The target was PrpC, a bacterial serine/threonine phosphatase. The site was made mostly of loops, with helices at its edges, and mixed exposed hydrophobic side chains with charged groups and open backbone.

Target sequence: MRIEAAGSTHVGMKRSRNEDSFLVFEEERLFVVADGMGGHVSGEIASSLAVAEMEAFFRLSGRDRELTWPFKMEPDRNYEENRLATAIKQANARIVSQSRTDPRCKGMGTTVAALHLADGAAYIAWAGDSRVYRLRDGELLQLSEDHSLLNDLIKANKLSPEEVEHFPHKNVIVRALGIQDALPVDVIRDAPRPDDLYLLCSDGLSGLVSDGEIAAILGQVGDDRTAVDALIESANAAGGNDNITVVLVRCRAA

Starting design, a 93-residue minibinder: QKSIFEYISREELKEMFFELREENPELSDKELQLLFTKKVIEKYFSDESDKDFNLTILVYALNAVRDYIDLTEEELADVLLEIYKIIQNYEDF

Folding the sequences together gives this model.
Amino acid sequence: MRIEAAGSTHVGMKRSRNEDSFLVFEEERLFVVADGMGGHVSGEIASSLAVAEMEAFFRLSGRDRELTWPFKMEPDRNYEENRLATAIKQANARIVSQSRTDPRCKGMGTTVAALHLADGAAYIAWAGDSRVYRLRDGELLQLSEDHSLLNDLIKANKLSPEEVEHFPHKNVIVRALGIQDALPVDVIRDAPRPDDLYLLCSDGLSGLVSDGEIAAILGQVGDDRTAVDALIESANAAGGNDNITVVLVRCRAA
Amino acid sequence: QKSIFEYISREELKEMFFELREENPELSDKELQLLFTKKVIEKYFSDESDKDFNLTILVYALNAVRDYIDLTEEELADVLLEIYKIIQNYEDF
């Protein structure tokens, strides 16, 4: 399976700083979007540390599969699932460490949404409300599940359908890197097919552009680089309220 | 507007939590978490902040100490629901 990737980021129309970061690491087939948060410049620092630490871990573990990892392997996860989860936990530990030693970084954090392609599988891992989708046969499916207060209450059956519909605090997240010492990381596996398109994005896209409109743009634009630009333009046209980051990963027959 | 990260220290929250636990050894972890939530409101809430900001403060505080409490998934959901209800009932936050 050959992989084609494109990514871009834009500050949006309302912000003076872009606190998002992304990674396109074609050598290791690792792709990441991180949505930083924090005062001063610390959101930029958190998101850039996340992608840098994940890149470094994948580079090192790609060269030495017998490398001893600093975190406990989950016995119900395979090697690549544990590798991806460990990369995010390493990034969390680095962000926590930086926040302790630099007063400008106190309280900084970031979301992460990550895709890794290996051995005919797609591995998806995330913490927060940045998202991973798959477009297949015109159908856009969200593979990640937002770590939001709303979703946690829904999963626990604490809200009626009317309360869900009218929930006012949709943007409140319950997980991010830099906050917990022992960060829980969700990991799932998908089976890619030729011509599948994976989309990783920050909430600057998904908070303003509906899934239906995202699918329409991806279906109408045949070139993935142009599609990245069209998605960002659509978010900016819808208000551009937040930083906007998009990574597209296309699967092709070898 | 204002970043919660300018007002909240993760280490300060942990110190506050451990002091409360030491002072209240009879409380369950859920009861202790709810007491901690009340103390976070007293210390960090601002009349100038909106409900989303105040709710984010409480969720951040929960996560800052979550490694040190043993809550079931249902107990965690109960705590999150109570945090939401606290914010909905405060007209002046």
């Amino acid at each position: 399976m050959r992989i084609e990737a494109a990514g871009s980021t834009h500050v949006g129309m309302k912000r003076s700083r872009n606190e998002d970061s992304f990674l396109v690491f074609e050598e290791e087939r690792l792709f990441v979007v991180a949505d930083g948060m924090g005062g001063h410049v610390s959101g930029e620092i958190a998101s850039s540390l996340a992608v840098a630490e994940m890149e470094a871990f994948f580079r090192l573990s790609g060269r030495d599969r017998e490398l001893t990892w600093p975190f406990k392997m989950e016995p119900d996860r395979n090697y690549e699932e544990n590798r991806l989860a460990t990369a995010i936990k390493q990034a969390n530990a680095r962000i926590v460490s930086q926040s302790r030693t630099d007063p400008r970084c106190k309280g900084m954090g970031t979301t992460v949404a990550a895709l890794h392609l290996a051995d005919g599988a797609a591995y998806i891992a995330w913490a927060g409300d940045s998202r991973v989708y798959r477009l297949r046969d015109g159908e856009l499916l969200q593979l990640s599940e937002d770590h939001s207060l709303l979703n946690d209450l829904i999963k626990a059956n604490k809200l009626s359908p009317e309360e869900v519909e009218h929930f006012p605090h949709k943007n409140v997240i319950v997980r991010a890197l830099g906050i917990q010492d022992a960060l829980p990381v969700d990991v799932i596996r998908d089976a890619p097919r030729p011509d599948d398109l994976y989309l990783l994005c920050s909430d600057g896209l998904s908070g303003l552009v509906s899934d239906g409109e995202i699918a329409a743009i991806l279906g109408q634009v045949g070139d993935d680089r142009t599609a990245v630009d069209a998605l960002i333009e659509s978010a900016n046209a819808a208000g551009g309220n937040d930083n906007i980051t998009v990574v597209l990963v296309r699967c092709r027959a070898a | 507007q204002k970043s919660i990260f300018e007002y909240i220290s993760r280490e300060e929250l942990k110190e506050m939590f451990f002091e409360l636990r030491e002072e209240n050894p009879e409380l369950s972890d859920k009861e202790l978490q709810l007491l901690f939530t009340k103390k976070v409101i007293e210390k960090y809430f601002s009349d100038e902040s909106d409900k989303d900001f105040n709710l984010t403060i409480l969720v951040y505080a929960l996560n800052a100490v979550r490694d040190y409490i043993d809550l079931t998934e249902e107990e965690l959901a109960d705590v999150l629901l109570e945090i939401y209800k606290i914010i909905q009932n405060y007209e002046d936050f």

All structures and changes in binding described here were computed, and none was measured. Each variant was compared with the parent sequence, meaning the best design up to that point, and mutations were always in the binder.

The first variant had leucine in place of Ile8, which made no steady contact, and glutamate in place of Tyr84, which lay against target Phe167, Pro168 and His169. The pair was predicted to be damaging. No reliable bound pose emerged, so any explanation is tentative, but a charged carboxylate would be a poor substitute for an aromatic ring on that largely nonpolar patch.

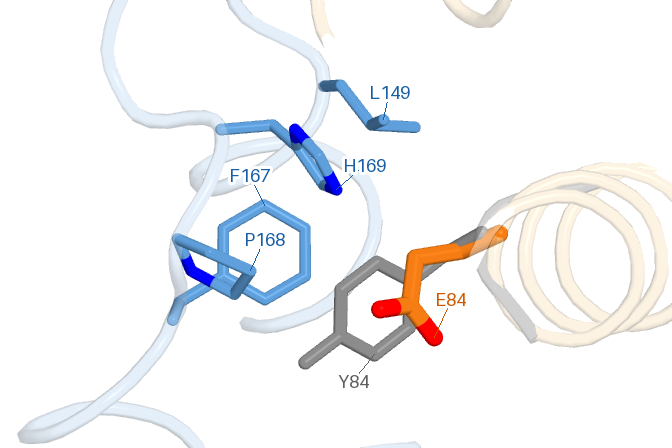
Glutamate (orange) in place of Tyr84 (gray), with target Leu149, Phe167, Pro168 and His169 in blue. Dashes in these pictures mark polar contacts in a single prediction; the description keeps to bonds found in a majority of the models.

Next came glutamine in place of Phe5, leucine in place of Arg66 and tyrosine in place of Asp67. Phe5 had rested on target Met37, Gly38 and Gly107, Arg66 had grazed Val174 and Gln180, and Asp67 had hydrogen-bonded to the backbone of Asp181 and Ala182. Predicted affinity fell steeply, and again the pose was uncertain. Losing a hydrophobic anchor or a compact backbone partner could each have been responsible.

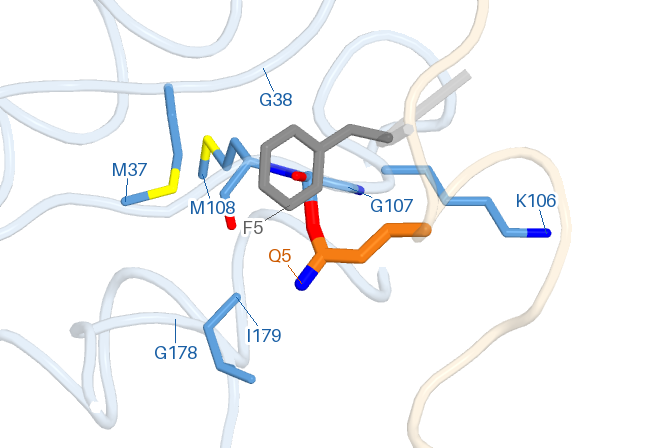
Glutamine in place of Phe5, near target Met37, Gly38 and Gly107.

Another variant put arginine in place of Lys2 and valine in place of Ile8, both in the binder's opening loop and neither in steady contact with the target. It was expected to be a stronger binder and became the parent sequence. The new side chains made no steady contacts either, leaving the gain unexplained.

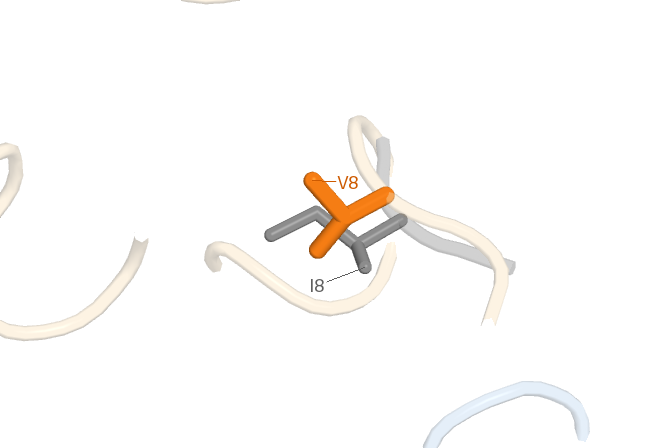
Valine in place of Ile8, with no target residue close enough to be drawn.

In the binder's third helix, glycine was tried in place of Ala64, which brushed target Ile179, along with serine in place of Asp67, the backbone partner of Asp181 and Ala182. Predicted affinity fell. Ser67 lost those hydrogen bonds and only grazed Ala182, and binder Arg10 lost its salt bridge to target Asp181. Serine was probably too short to reach, and glycine may also have loosened the helix.

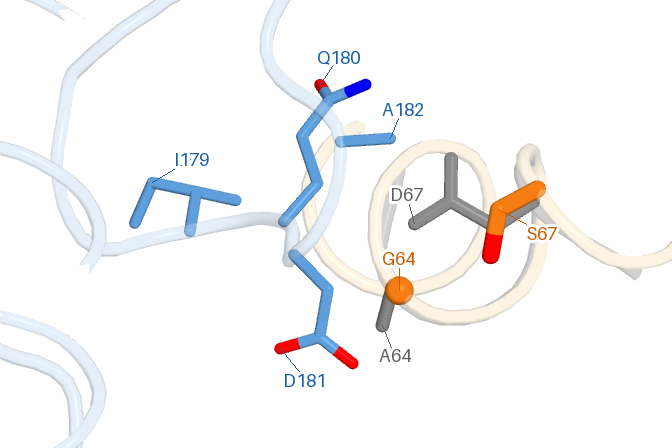
Serine in place of Asp67 and glycine in place of Ala64, beside target Ile179, Gln180, Asp181 and Ala182.

Tyrosine in place of Leu81 changed a fourth-helix residue that packed against target Leu153 and Lys158. This single mutation was predicted to be advantageous and was carried forward. Tyr81 kept the same partners, while binder Ser3 regained a hydrogen bond to the backbone of target Gly39. A broad ring with a polar tip plausibly suited a surface formed by a leucine and the stem of a lysine.

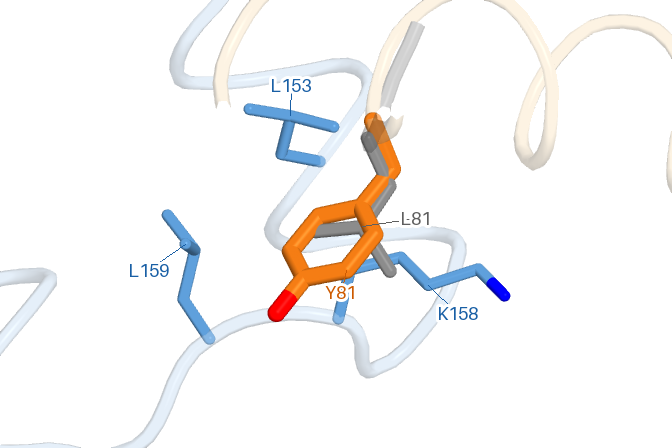
Tyrosine in place of Leu81, with target Leu153, Lys158 and Leu159.

Methionine was then introduced in place of both Lys51, which leaned on target His169, and Leu55, which sat among Leu149, His169 and Val172. The result was expected to be a weaker binder. Met55 retained the leucine's partners, but Met51 hardly reached His169, and binder Leu80 came away from target Asp152. The flexible methionines may have fitted less snugly, though their separate effects were unknown.

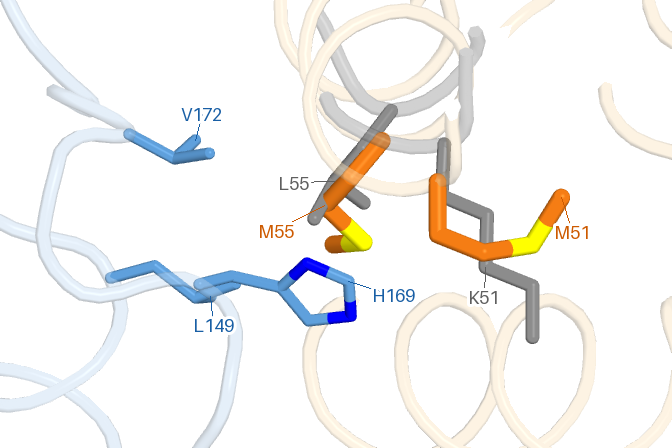
Methionines in place of Leu55 and Lys51, near target Leu149, His169 and Val172.

The following variant had proline in place of Ala64, at the edge of target Ile179, and valine in place of Tyr84, which in this parent covered Leu153, Leu159, Phe167 and His169. The combination was predicted to be severely damaging. Pro64 made no steady contact, Val84 reached only Leu149 and Phe167, and binder Phe5 slid off target Met37 and Gly38. Proline probably distorted the helix, while valine was likely too small to replace the ring.

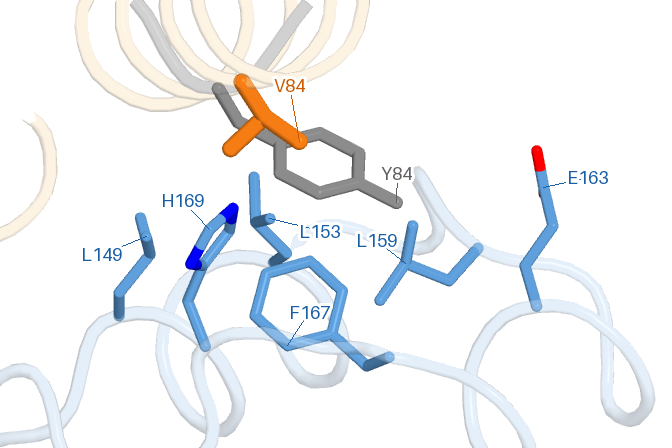
Valine in place of Tyr84, with target Leu149, Leu153, Leu159, Phe167 and His169.

Asparagine was tested alone in place of Asp67, which bonded to the backbone of target Asp181 and Ala182 while sitting close to the negative charge of Asp181. Predicted affinity rose, and this variant became the parent sequence. Asn67 preserved the backbone bonds, and binder Lys14 gained a salt bridge to Asp181. The likely benefit was removing repulsion while keeping the side chain's reach, which the shorter serine had not kept.

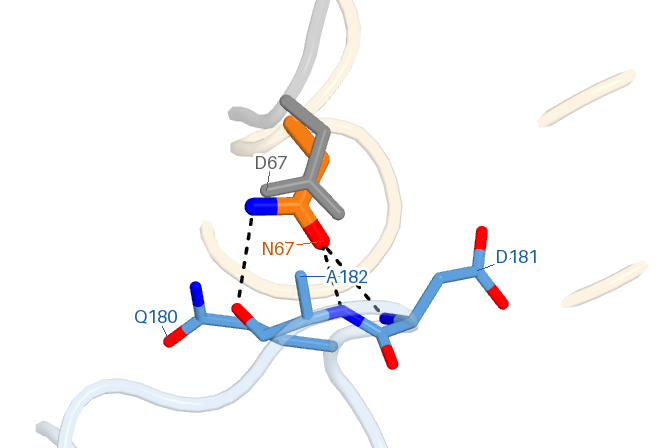
Asparagine in place of Asp67, beside target Gln180, Asp181 and Ala182.

Glutamate in place of Lys14 was paired with arginine in place of Ala77. Lys14 had bridged to target Asp181, close to the like-charged Arg100, and Ala77 had lightly touched Leu153, Ala156 and Lys158. This variant was expected to be a much weaker binder. Glu14 made no steady contact, and binder Asn67 lost its backbone bonds. Arg77 formed a salt bridge with target Asp152 but also approached the positive Lys155. That bridge apparently could not make up for the disruption around Asp181.

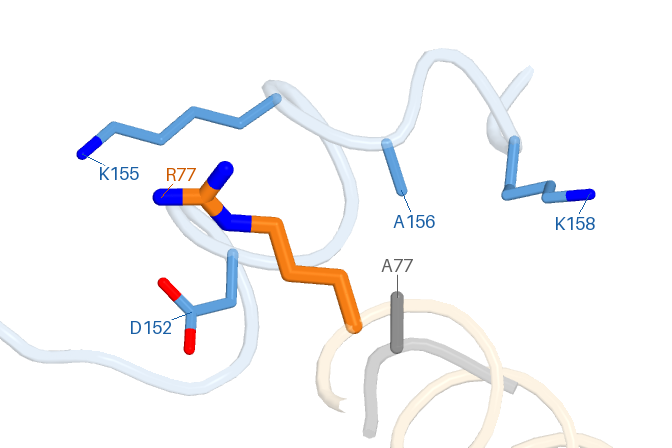
Arginine in place of Ala77, with target Asp152, Lys155, Ala156 and Lys158.

A further variant carried leucine in place of Val8, isoleucine in place of Tyr60 and histidine in place of Arg66. The old residues had, respectively, skimmed target Gly107, rested on Ile179 and lain along Gln180. Predicted affinity dropped sharply. Ile60 still met Ile179, but Leu8 had no steady partner and His66 only brushed Ala182. Binder Phe5 also left target Met37 and Gly38, and the bridge from Lys14 to target Asp181 broke. The shorter side chains at 60 and 66 may have let the binder shift, although no single mutation could be blamed.

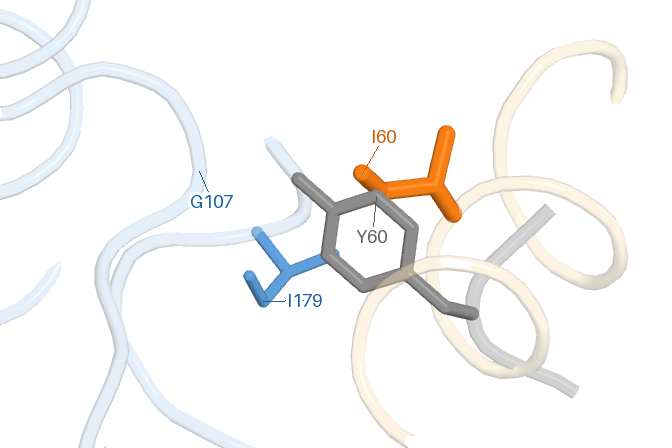
Isoleucine in place of Tyr60, near target Gly107 and Ile179.

Threonine in place of Val8 and leucine in place of Ala64 altered residues that just reached target Gly107 and Ile179. They came with glutamate in place of Leu80, which packed against Leu149 and Asp152. The set was predicted to be tolerated, with no clear change, and was not retained. Thr8 and Leu64 stayed peripheral, and Glu80 kept the leucine's partners despite the neighboring negative charge of Asp152. Its nonpolar stem may have supplied enough packing, or the mutations may have offset each other.

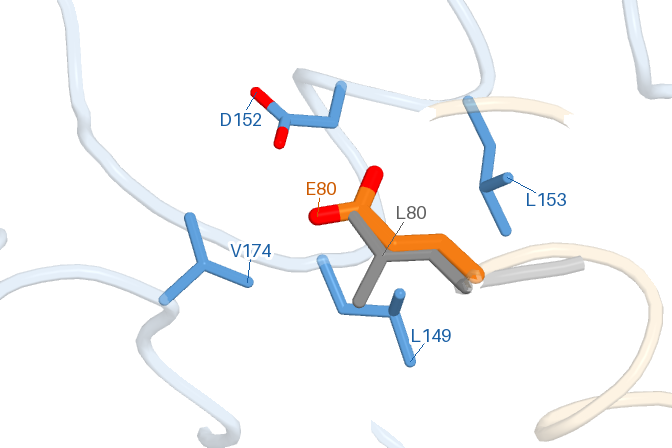
Glutamate in place of Leu80, with target Leu149, Asp152, Leu153 and Val174.

Leucine was tried by itself in place of Phe5, the residue lying on target Met37, Gly38 and Gly107. Predicted affinity stayed about level, and the parent sequence was kept. Leu5 held those contacts and also reached Met108, suggesting that this patch needed hydrophobic bulk but not necessarily a ring.

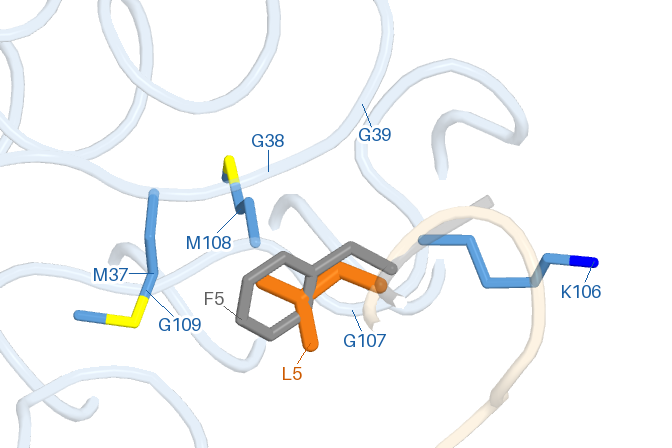
Leucine in place of Phe5, with target Met37, Gly38, Gly107 and Met108.

Leucine in place of Phe5 was also combined with aspartate in place of Glu6 and lysine in place of Arg10. Glu6 had grazed target Gly39 and His40, while Arg10 had packed on Val96, bonded to the backbone of Ile179 and bridged to Asp181. Together these were predicted to be damaging. Asp6 gained a backbone hydrogen bond to Gly39, and Lys10 kept the polar contacts but lost Val96. Leu5 now only skimmed Lys106 and Gly107. Since leucine alone had been tolerated, the added mutations probably caused the loss, perhaps by displacing the binder's loop.

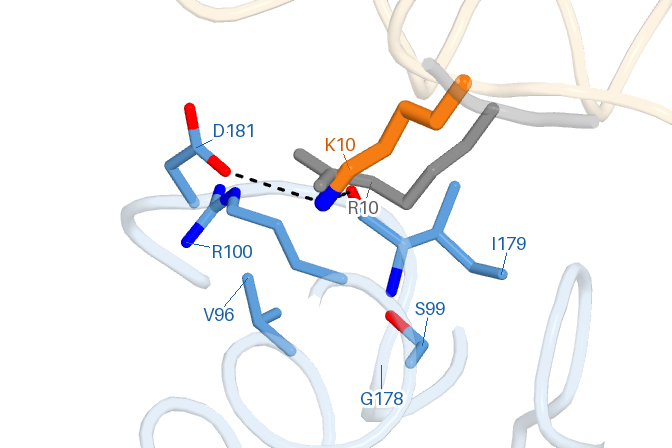
Lysine in place of Arg10, near target Val96, Arg100, Ile179 and Asp181.

Glutamate in place of Asp52 was tested with valine in place of both Ala64 and Leu76. Asp52 had hydrogen-bonded to and packed against target His169, Ala64 had brushed Ile179, and Leu76 had no steady target contact. The variant was expected to be a stronger binder and was adopted. Glu52 kept the hydrogen bond, the valines added no contacts, and binder Leu80 gained packing on target Val174. A small resettling of the helices was possible, but the contacts did not show which mutation helped.

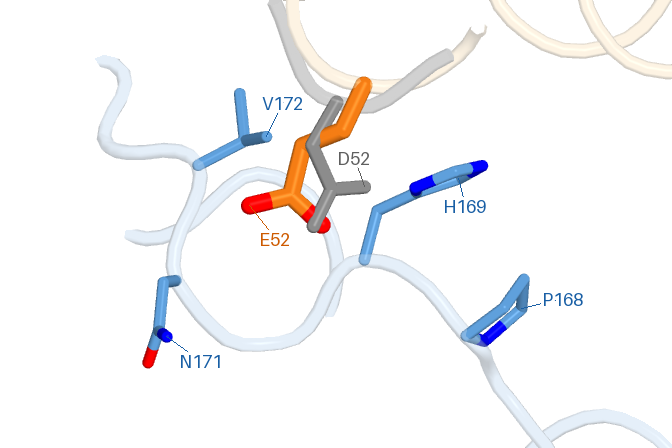
Glutamate in place of Asp52, beside target Pro168, His169, Asn171 and Val172.

That variant was the best overall, with a confidently modelled interface and much higher predicted affinity than the starting design. It carried the new residues Arg2, Val8, Glu52, Val64, Asn67, Val76 and Tyr81.

Final design: QRSIFEYVSREELKEMFFELREENPELSDKELQLLFTKKVIEKYFSDESDKEFNLTILVYALNVVRNYIDLTEEEVADVLYEIYKIIQNYEDF

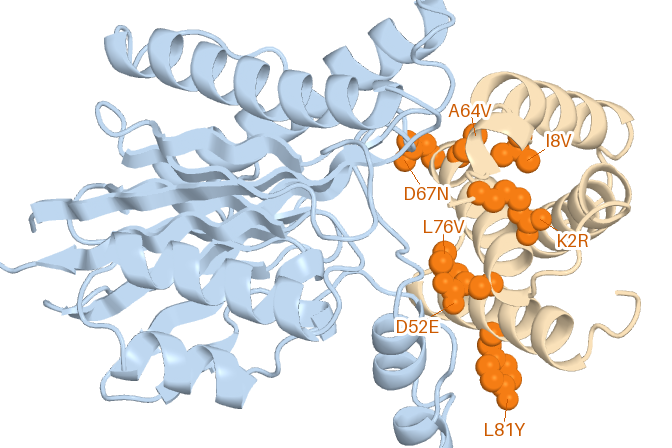
The whole final complex, with the target pale blue, the binder pale orange and the side chains that differ from the start as orange spheres.

The predictions favored a broad hydrophobic contact surface. Binder Leu55, Val59, Tyr60 and Leu80 covered target Leu149, Val172, Val174 and Ile179, while tyrosines at 81 and 84 lay over Leu153, Lys158 and Phe167. Position 5 accepted phenylalanine or leucine against target Met37, Gly38 and Gly107. Around target Asp181, the favored arrangement was positive charge from binder Arg10 and Lys14, with a neutral asparagine at 67 bonding to the backbone. Binder Asn63 bonded to the backbone of target Val174, Glu52 and Gln88 to target His169, and Asp78 paired with target Lys158, though these roles were not tested in isolation.

The clearest thing to avoid was negative charge beside target Asp181. Predicted affinity was also lower in variants with glycine or proline at 64, a small or charged residue at 84, a polar residue at 5, or replacements for Arg10, Lys14, Leu55, Tyr60 or Arg66. Those warnings came from combined mutations and were less certain than the predicted gains from Tyr81 and Asn67, each of which was tested alone.